# Reading a minibinder interface on a MaoC family dehydratase

The target, a MaoC family dehydratase from an unclassified Novosphingobium: MAGRYFDQWQVGDTIAHEIRRTVTETDNLLFSTMTHNPQPLHIDAEAAKASEFGQILVNGTFTFALMVGLSVGDTTLGTLVANLGYDKLVMPAPVFIGDTMRATSEVVELRASKSRPDAGIVTFRHELINQRGEVVCRCLRSALLKISPDAA

The starting design, a 92-residue minibinder: GEIVARVEMELDGDFRVSMELSDGELTPAERRRESQIMERLFAEMIARVFGPDDPVARAAIAELERAVRRGPRAFVAAAEEVTARLRAERAR

Predicted starting complex, target first:
């Protein structure tokens, strides 16, 4: 499993990540409690049943983490220097226990690092998509990536 | 360091290739290597948008290649001018 170096990306490159992941009750409960999010919508089935959703609403920060994680193996694994930040994070649709997720990534910007001669910045648009084809999470992720040793 | 030059090439949708030069952060050799890499990435974007055999694209790519040999500031200036010309060409 390998990411690509900065100089090996082109704007408009698109990857449909291969691994699908079903969200389980354990995922959502563990993530929510580990990160100290006590919202009844995520952890209290009786409260969630009474809500507009009618069932446990999966923690949006879990789905964000899952989206990024599903992208790592064939984007930045082994080539990442650091994540520089995330922008425009949105959750256009709710996620429920049992939903099956896949992710896509698209390169929207390539930028030279002004201070790192051995790295450049790639901005990915990441999307997480459920089994019904609905986008449930989207963001821009700016990653500082190594330049290949053979570039130049 | 301070930004002494910058360029952003956007020819198709929201896709961008960009570069900033800053004073004192990279050695001259490092800046030259960086601009050579970026020349290839700018050229690849031009070829993607116009097609690799398009005469306008080939002329623009050749101009960038010549400019990168003159140095990073010359490259950034040429890339700005090429960007403006290619955007005008697409609007026709």
């Amino acid at each position: 499993m390998a990411g690509r170096y900065f100089d090996q990306w082109q704007v408009g490159d698109t990857i449909a990540h291969e691994i699908r992941r079903t969200v389980t009750e354990t995922d959502n409960l563990l993530f929510s409690t580990m990160t100290h999010n006590p919202q009844p919508l995520h952890i209290d089935a009786e409260a969630a049943k009474a809500s507009e959703f009618g069932q446990i609403l999966v923690n949006g920060t879990f789905t964000f983490a899952l989206m990024v994680g599903l992208s790592v193996g064939d984007t930045t694994l082994g080539t990442l220097v650091a994540n520089l930040g995330y922008d425009k994070l949105v959750m256009p649709a709710p996620v429920f226990i049992g939903d099956t997720m896949r992710a896509t990534s698209e390169v929207v910007e390539l930028r030279a690092s002004k201070s790192r001669p051995d790295a450049g910045i790639v901005t990915f648009r990441h999307e997480l998509i459920n089994q019904r084809g609905e986008v449930v999470c989207r963001c821009l992720r700016s990653a500082l990536l190594k330049i290949s040793p053979d570039a130049a | 360091g301070e930004i002494v030059a910058r360029v952003e090439m956007e020819l198709d949708g929201d896709f961008r290739v960009s570069m900033e030069l800053s004073d004192g952060e990279l050695t001259p050799a490092e800046r030259r290597r960086e601009s050579q890499i970026m020349e290839r990435l700018f050229a690849e974007m031009i070829a993607r948008v116009f097609g690799p055999d398009d005469p306008v694209a080939r002329a623009a790519i050749a101009e960038l290649e010549r400019a990168v040999r003159r140095g990073p500031r010359a490259f950034v200036a040429a890339a700005e001018e090429v960007t403006a010309r290619l955007r005008a060409e697409r609007a026709r």

The site combines the target's N-terminal stretch from F6 to G12, a strand from E106 to R111, the following loop through P117, and the C-terminal tail. The binder pairs its strand 2 with that target strand and lays helix 1 across the neighboring surface.

All structures and outcomes here are computed, and none has been checked by experiment. Each trial makes one edit to the reference, the best design so far, which is initially the starting design.

## Helix 1 against the target

What happens with E34->V, in the binder's helix 1?

Result: The variant ranks far lower. Binder E34 rests against target A112, whereas with valine no reliable binding arrangement emerges. A short, branched side chain may fit this spot poorly, and valine also tends to disfavor helices. E34 stays.

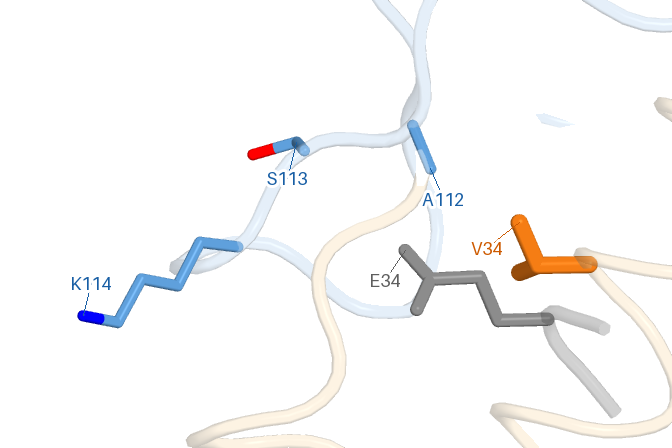
E34->V beside target A112, S113 and K114, with the old side chain gray, the new one orange and target residues blue. Throughout, dashed lines are the polar contacts of just the one model drawn; some don't hold up in repeat predictions, and the text doesn't count them.

One turn earlier on the helix, what does E30->W do?

Result: It is predicted to be very harmful. Binder E30 lies against target P117, but the tryptophan variant cannot be placed with confidence. A large ring may be hard to accommodate beside this loop, and the reference is unchanged.

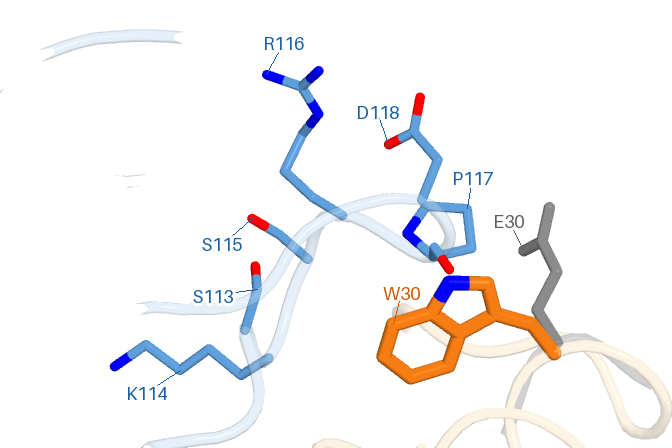
E30->W laid onto the earlier design's pose, with the target loop from S113 to D118.

How about reversing a charge farther along the helix, with E44->R?

Result: This edit is expected to enhance affinity. Binder E44 simply touches target Q10. Arginine keeps that contact and adds hydrogen bonds to the backbone of target D7 and W9. The likely advantage is that its long side chain can donate to backbone carbonyls, which glutamate cannot. R44 is carried forward.

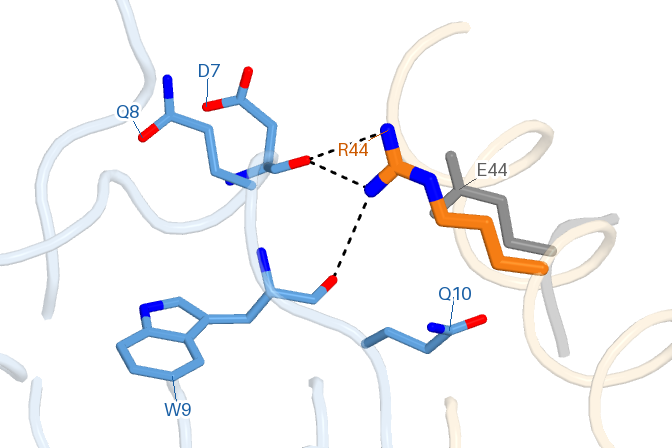
E44->R with target D7, Q8, W9 and Q10.

## The paired strand and the helix face

On the binder's strand 2, what follows from R16->P?

Result: The variant is expected to be a much weaker binder. Binder R16 makes backbone hydrogen bonds with target V108 and L110 and a salt bridge with E109; with proline, the complex becomes uncertain. Losing the charge pair may matter, and proline also lacks the amide hydrogen used in strand pairing. R16 stays.

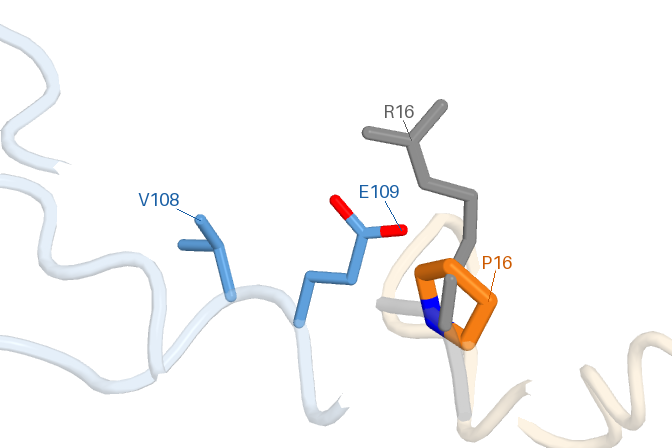
R16->P with target V108 and E109.

What should we expect from M38->E, in the middle of helix 1?

Result: It ranks far below the reference and is dropped. Binder M38 nestles against target F6 and A112, while the glutamate variant has no dependable placement. Methionine probably suits these neighbors by being both nonpolar and flexible, and they would offer a charged group little compensation for leaving water.

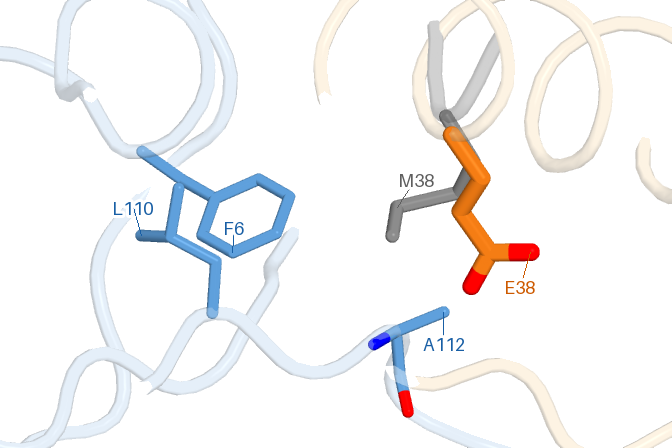
M38->E laid onto the earlier design's pose, with target F6, L110 and A112.

Back near the start of the helix, how does E30->Y fare?

Result: It is expected to reduce affinity sharply. The contact between binder E30 and target P117 again gives way to an unresolved complex. Tyrosine and tryptophan together suggest that bulky aromatics suit this position poorly, although the lost negative charge could also be responsible. E30 stays.

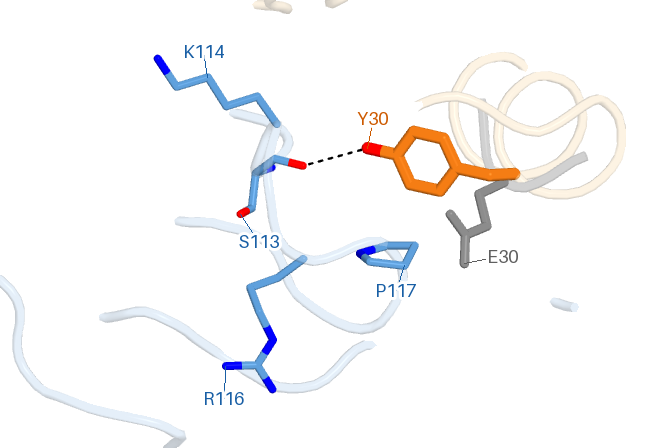
E30->Y with target S113, K114, R116 and P117.

And R48->M, toward the other end of the helix?

Result: The edit is predicted to be strongly harmful. Binder R48 hydrogen-bonds to the backbone of target V11 and touches G12; the methionine variant finds no convincing fit. Methionine's side chain cannot donate that bond, which plausibly explains the drop. R48 is retained.

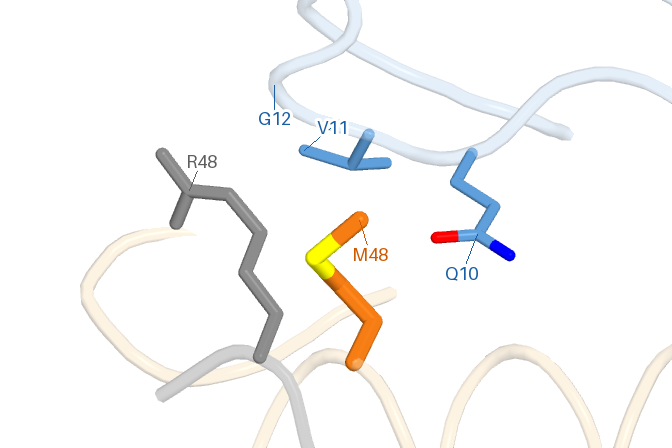
R48->M with target Q10, V11 and G12.

## The binder's sheet

What does E20->M change on strand 2?

Result: The design ranks much lower, so E20 stays. Binder E20 forms a salt bridge with target K114, whereas methionine only grazes R111. Elsewhere, binder L41 loses target D7 and binder R44 loses its bond to W9, although binder R40 gains a hydrogen bond to the backbone of target A152. Both the missing charge pair and these wider shifts may contribute.

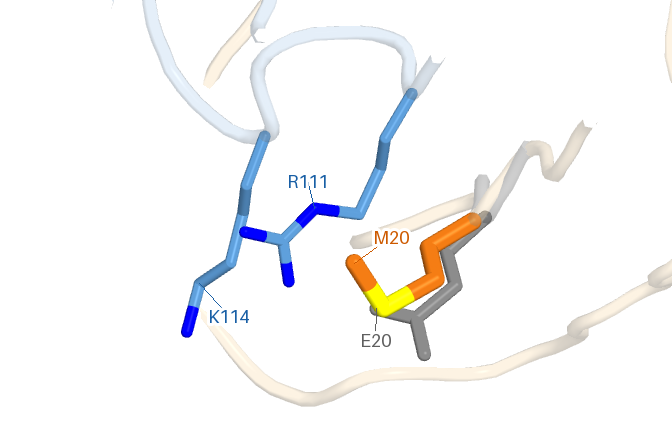
E20->M with target R111 and K114.

At the other end of that strand, where does F15->I rank?

Result: It ranks lower and is set aside. Binder F15 spans target V11, G12, E106, V107 and V108. Isoleucine keeps V11, G12 and V108 but misses E106 and V107, and binder R44 loses its bond to target W9. The shorter side chain seems to lack the necessary reach.

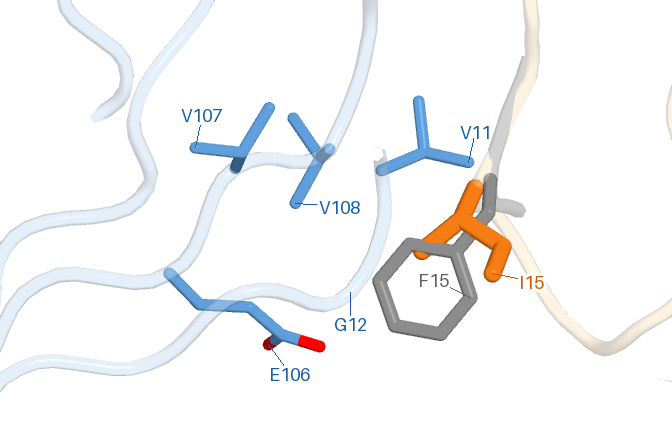
F15->I with target V11, G12, E106, V107 and V108.

Next door, what comes of R16->Y?

Result: A large loss of affinity is predicted, and R16 stays. Arginine's pairing with target V108 and L110 and its salt bridge to E109 give way to an uncertain arrangement. Tyrosine, unlike proline, can still pair through its backbone, so the two variants together suggest that the arginine side chain itself matters.

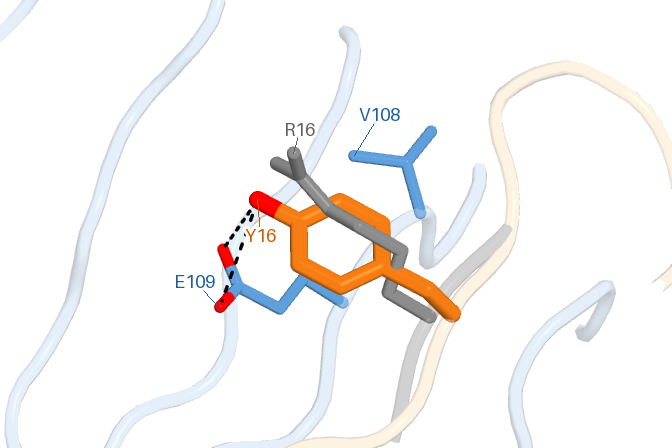
R16->Y with target V108 and E109.

What about M9->L, on the binder's strand 1?

Result: This variant is expected to be a far weaker binder and is discarded. Binder M9 has no persistent contact with the target, yet with leucine the binder cannot be positioned reliably. The contacts do not explain this; altered packing within the binder is one possibility.

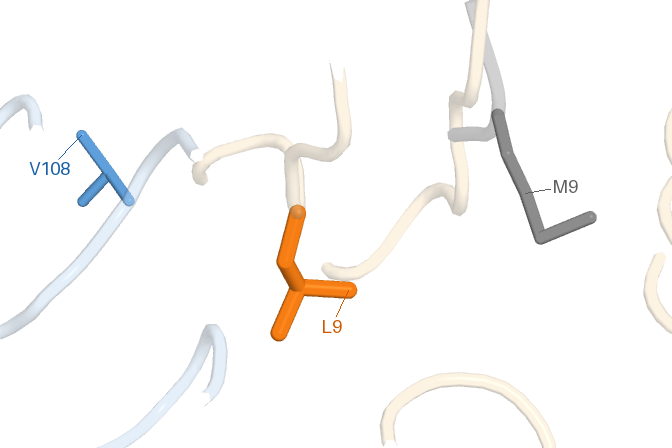
M9->L laid onto the earlier design's pose, with target V108.

Returning to strand 2, how does F15->R compare?

Result: It ranks higher and becomes the reference. Arginine trades phenylalanine's broad packing for a salt bridge with target E106 while still touching V11. There are apparent costs: it sits near the like charge of target R125, binder V17 and M45 loosen from target V11, and binder R44 loses its bond to target W9. Read alongside isoleucine, this suggests that reaching E106 matters more than being hydrophobic.

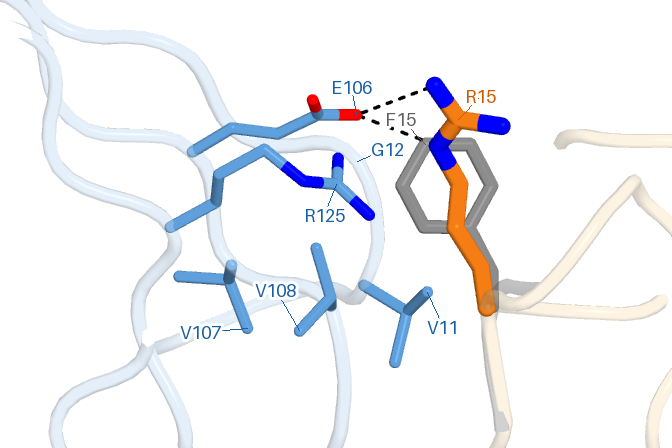
F15->R with target V11, E106, V108 and R125.

## Helix 1 beside the target's termini

What is the effect of R40->I on helix 1?

Result: It is predicted to be harmless, ranking about level with the reference. Binder R40 only brushes target A151 and A152, and isoleucine makes no lasting contact, so the position probably contributes little. The reference keeps R40.

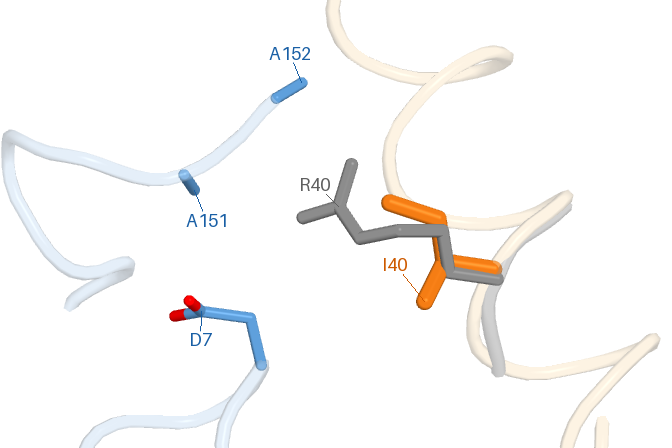
R40->I with target D7, A151 and A152.

Two residues earlier, how does the design respond to M38->Y?

Result: The edit is expected to reduce affinity greatly, so M38 stays. Binder M38 lies against target F6 and A112, but with tyrosine no trustworthy complex emerges. The rigid ring and its hydroxyl may be too bulky or too polar for this spot. Taken with the glutamate trial, this suggests a preference for a side chain that is both nonpolar and pliable.

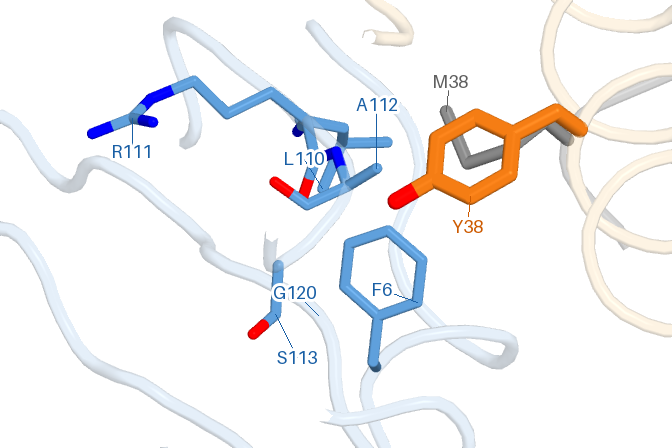
M38->Y with target F6, L110, R111, A112, S113 and G120.

Farther along the helix, what does M45->Y bring?

Result: The edit is predicted to be helpful and is kept. In this reference, binder M45 scarcely reaches target V11. Tyrosine sits against it, and binder R15 gains contact with target V108. The ring presumably fills space that methionine leaves open.

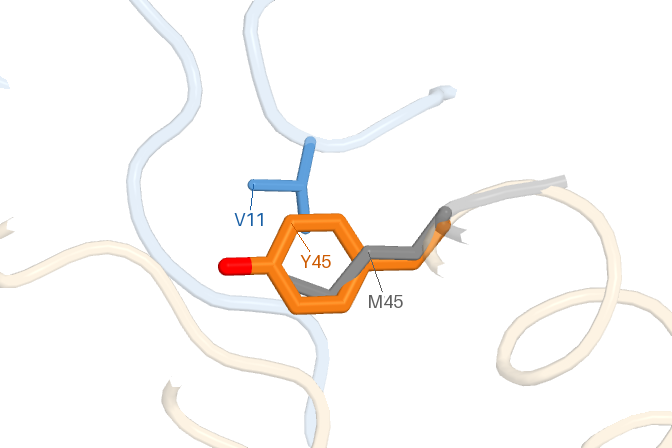
M45->Y with target V11.

## The whole interface

The best design overall carries F15->R + E44->R + M45->Y. It ranks far above the start, and its interface is predicted with confidence.

Its sequence: GEIVARVEMELDGDRRVSMELSDGELTPAERRRESQIMERLFARYIARVFGPDDPVARAAIAELERAVRRGPRAFVAAAEEVTARLRAERAR

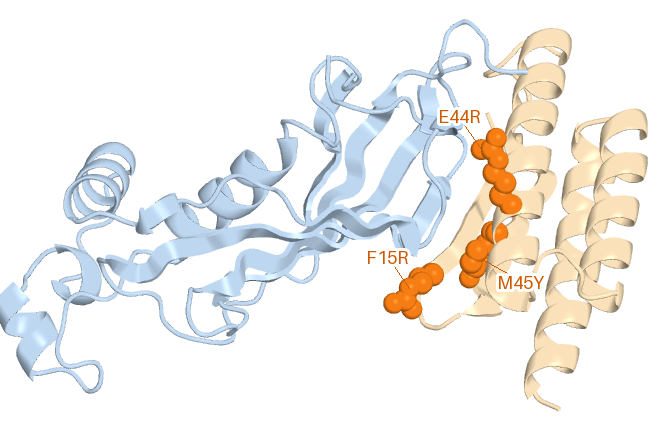
The whole final complex, with the target pale blue, the binder pale orange and side chains that differ from the start as orange spheres.

What does this target want from a binder? The predictions favor a strand that pairs, through binder R16 and S18, with the backbone of target V108, L110 and A112. Its side chains should complement nearby charges, with binder R15 facing target E106 and binder R16 facing E109. Binder E20 is also favored over methionine, although its salt bridge to target K114 is not a steady feature of the final complex.

On the helix, the predictions favor nonpolar, flexible M38 against target F6 and A112, aromatic Y45 against target V11, and long hydrogen-bond donors, R44 and R48, reaching the target's N-terminal backbone. Glutamates at binder positions 30 and 34 are preferred beside the target loop.

The predictions argue against aromatics at binder position 30, valine at 34, isoleucine at 15, proline or tyrosine at 16, and methionine at 48. Position 38 tolerates neither glutamate nor tyrosine, and even a mild change at position 9, with no steady contact to lose, can be costly.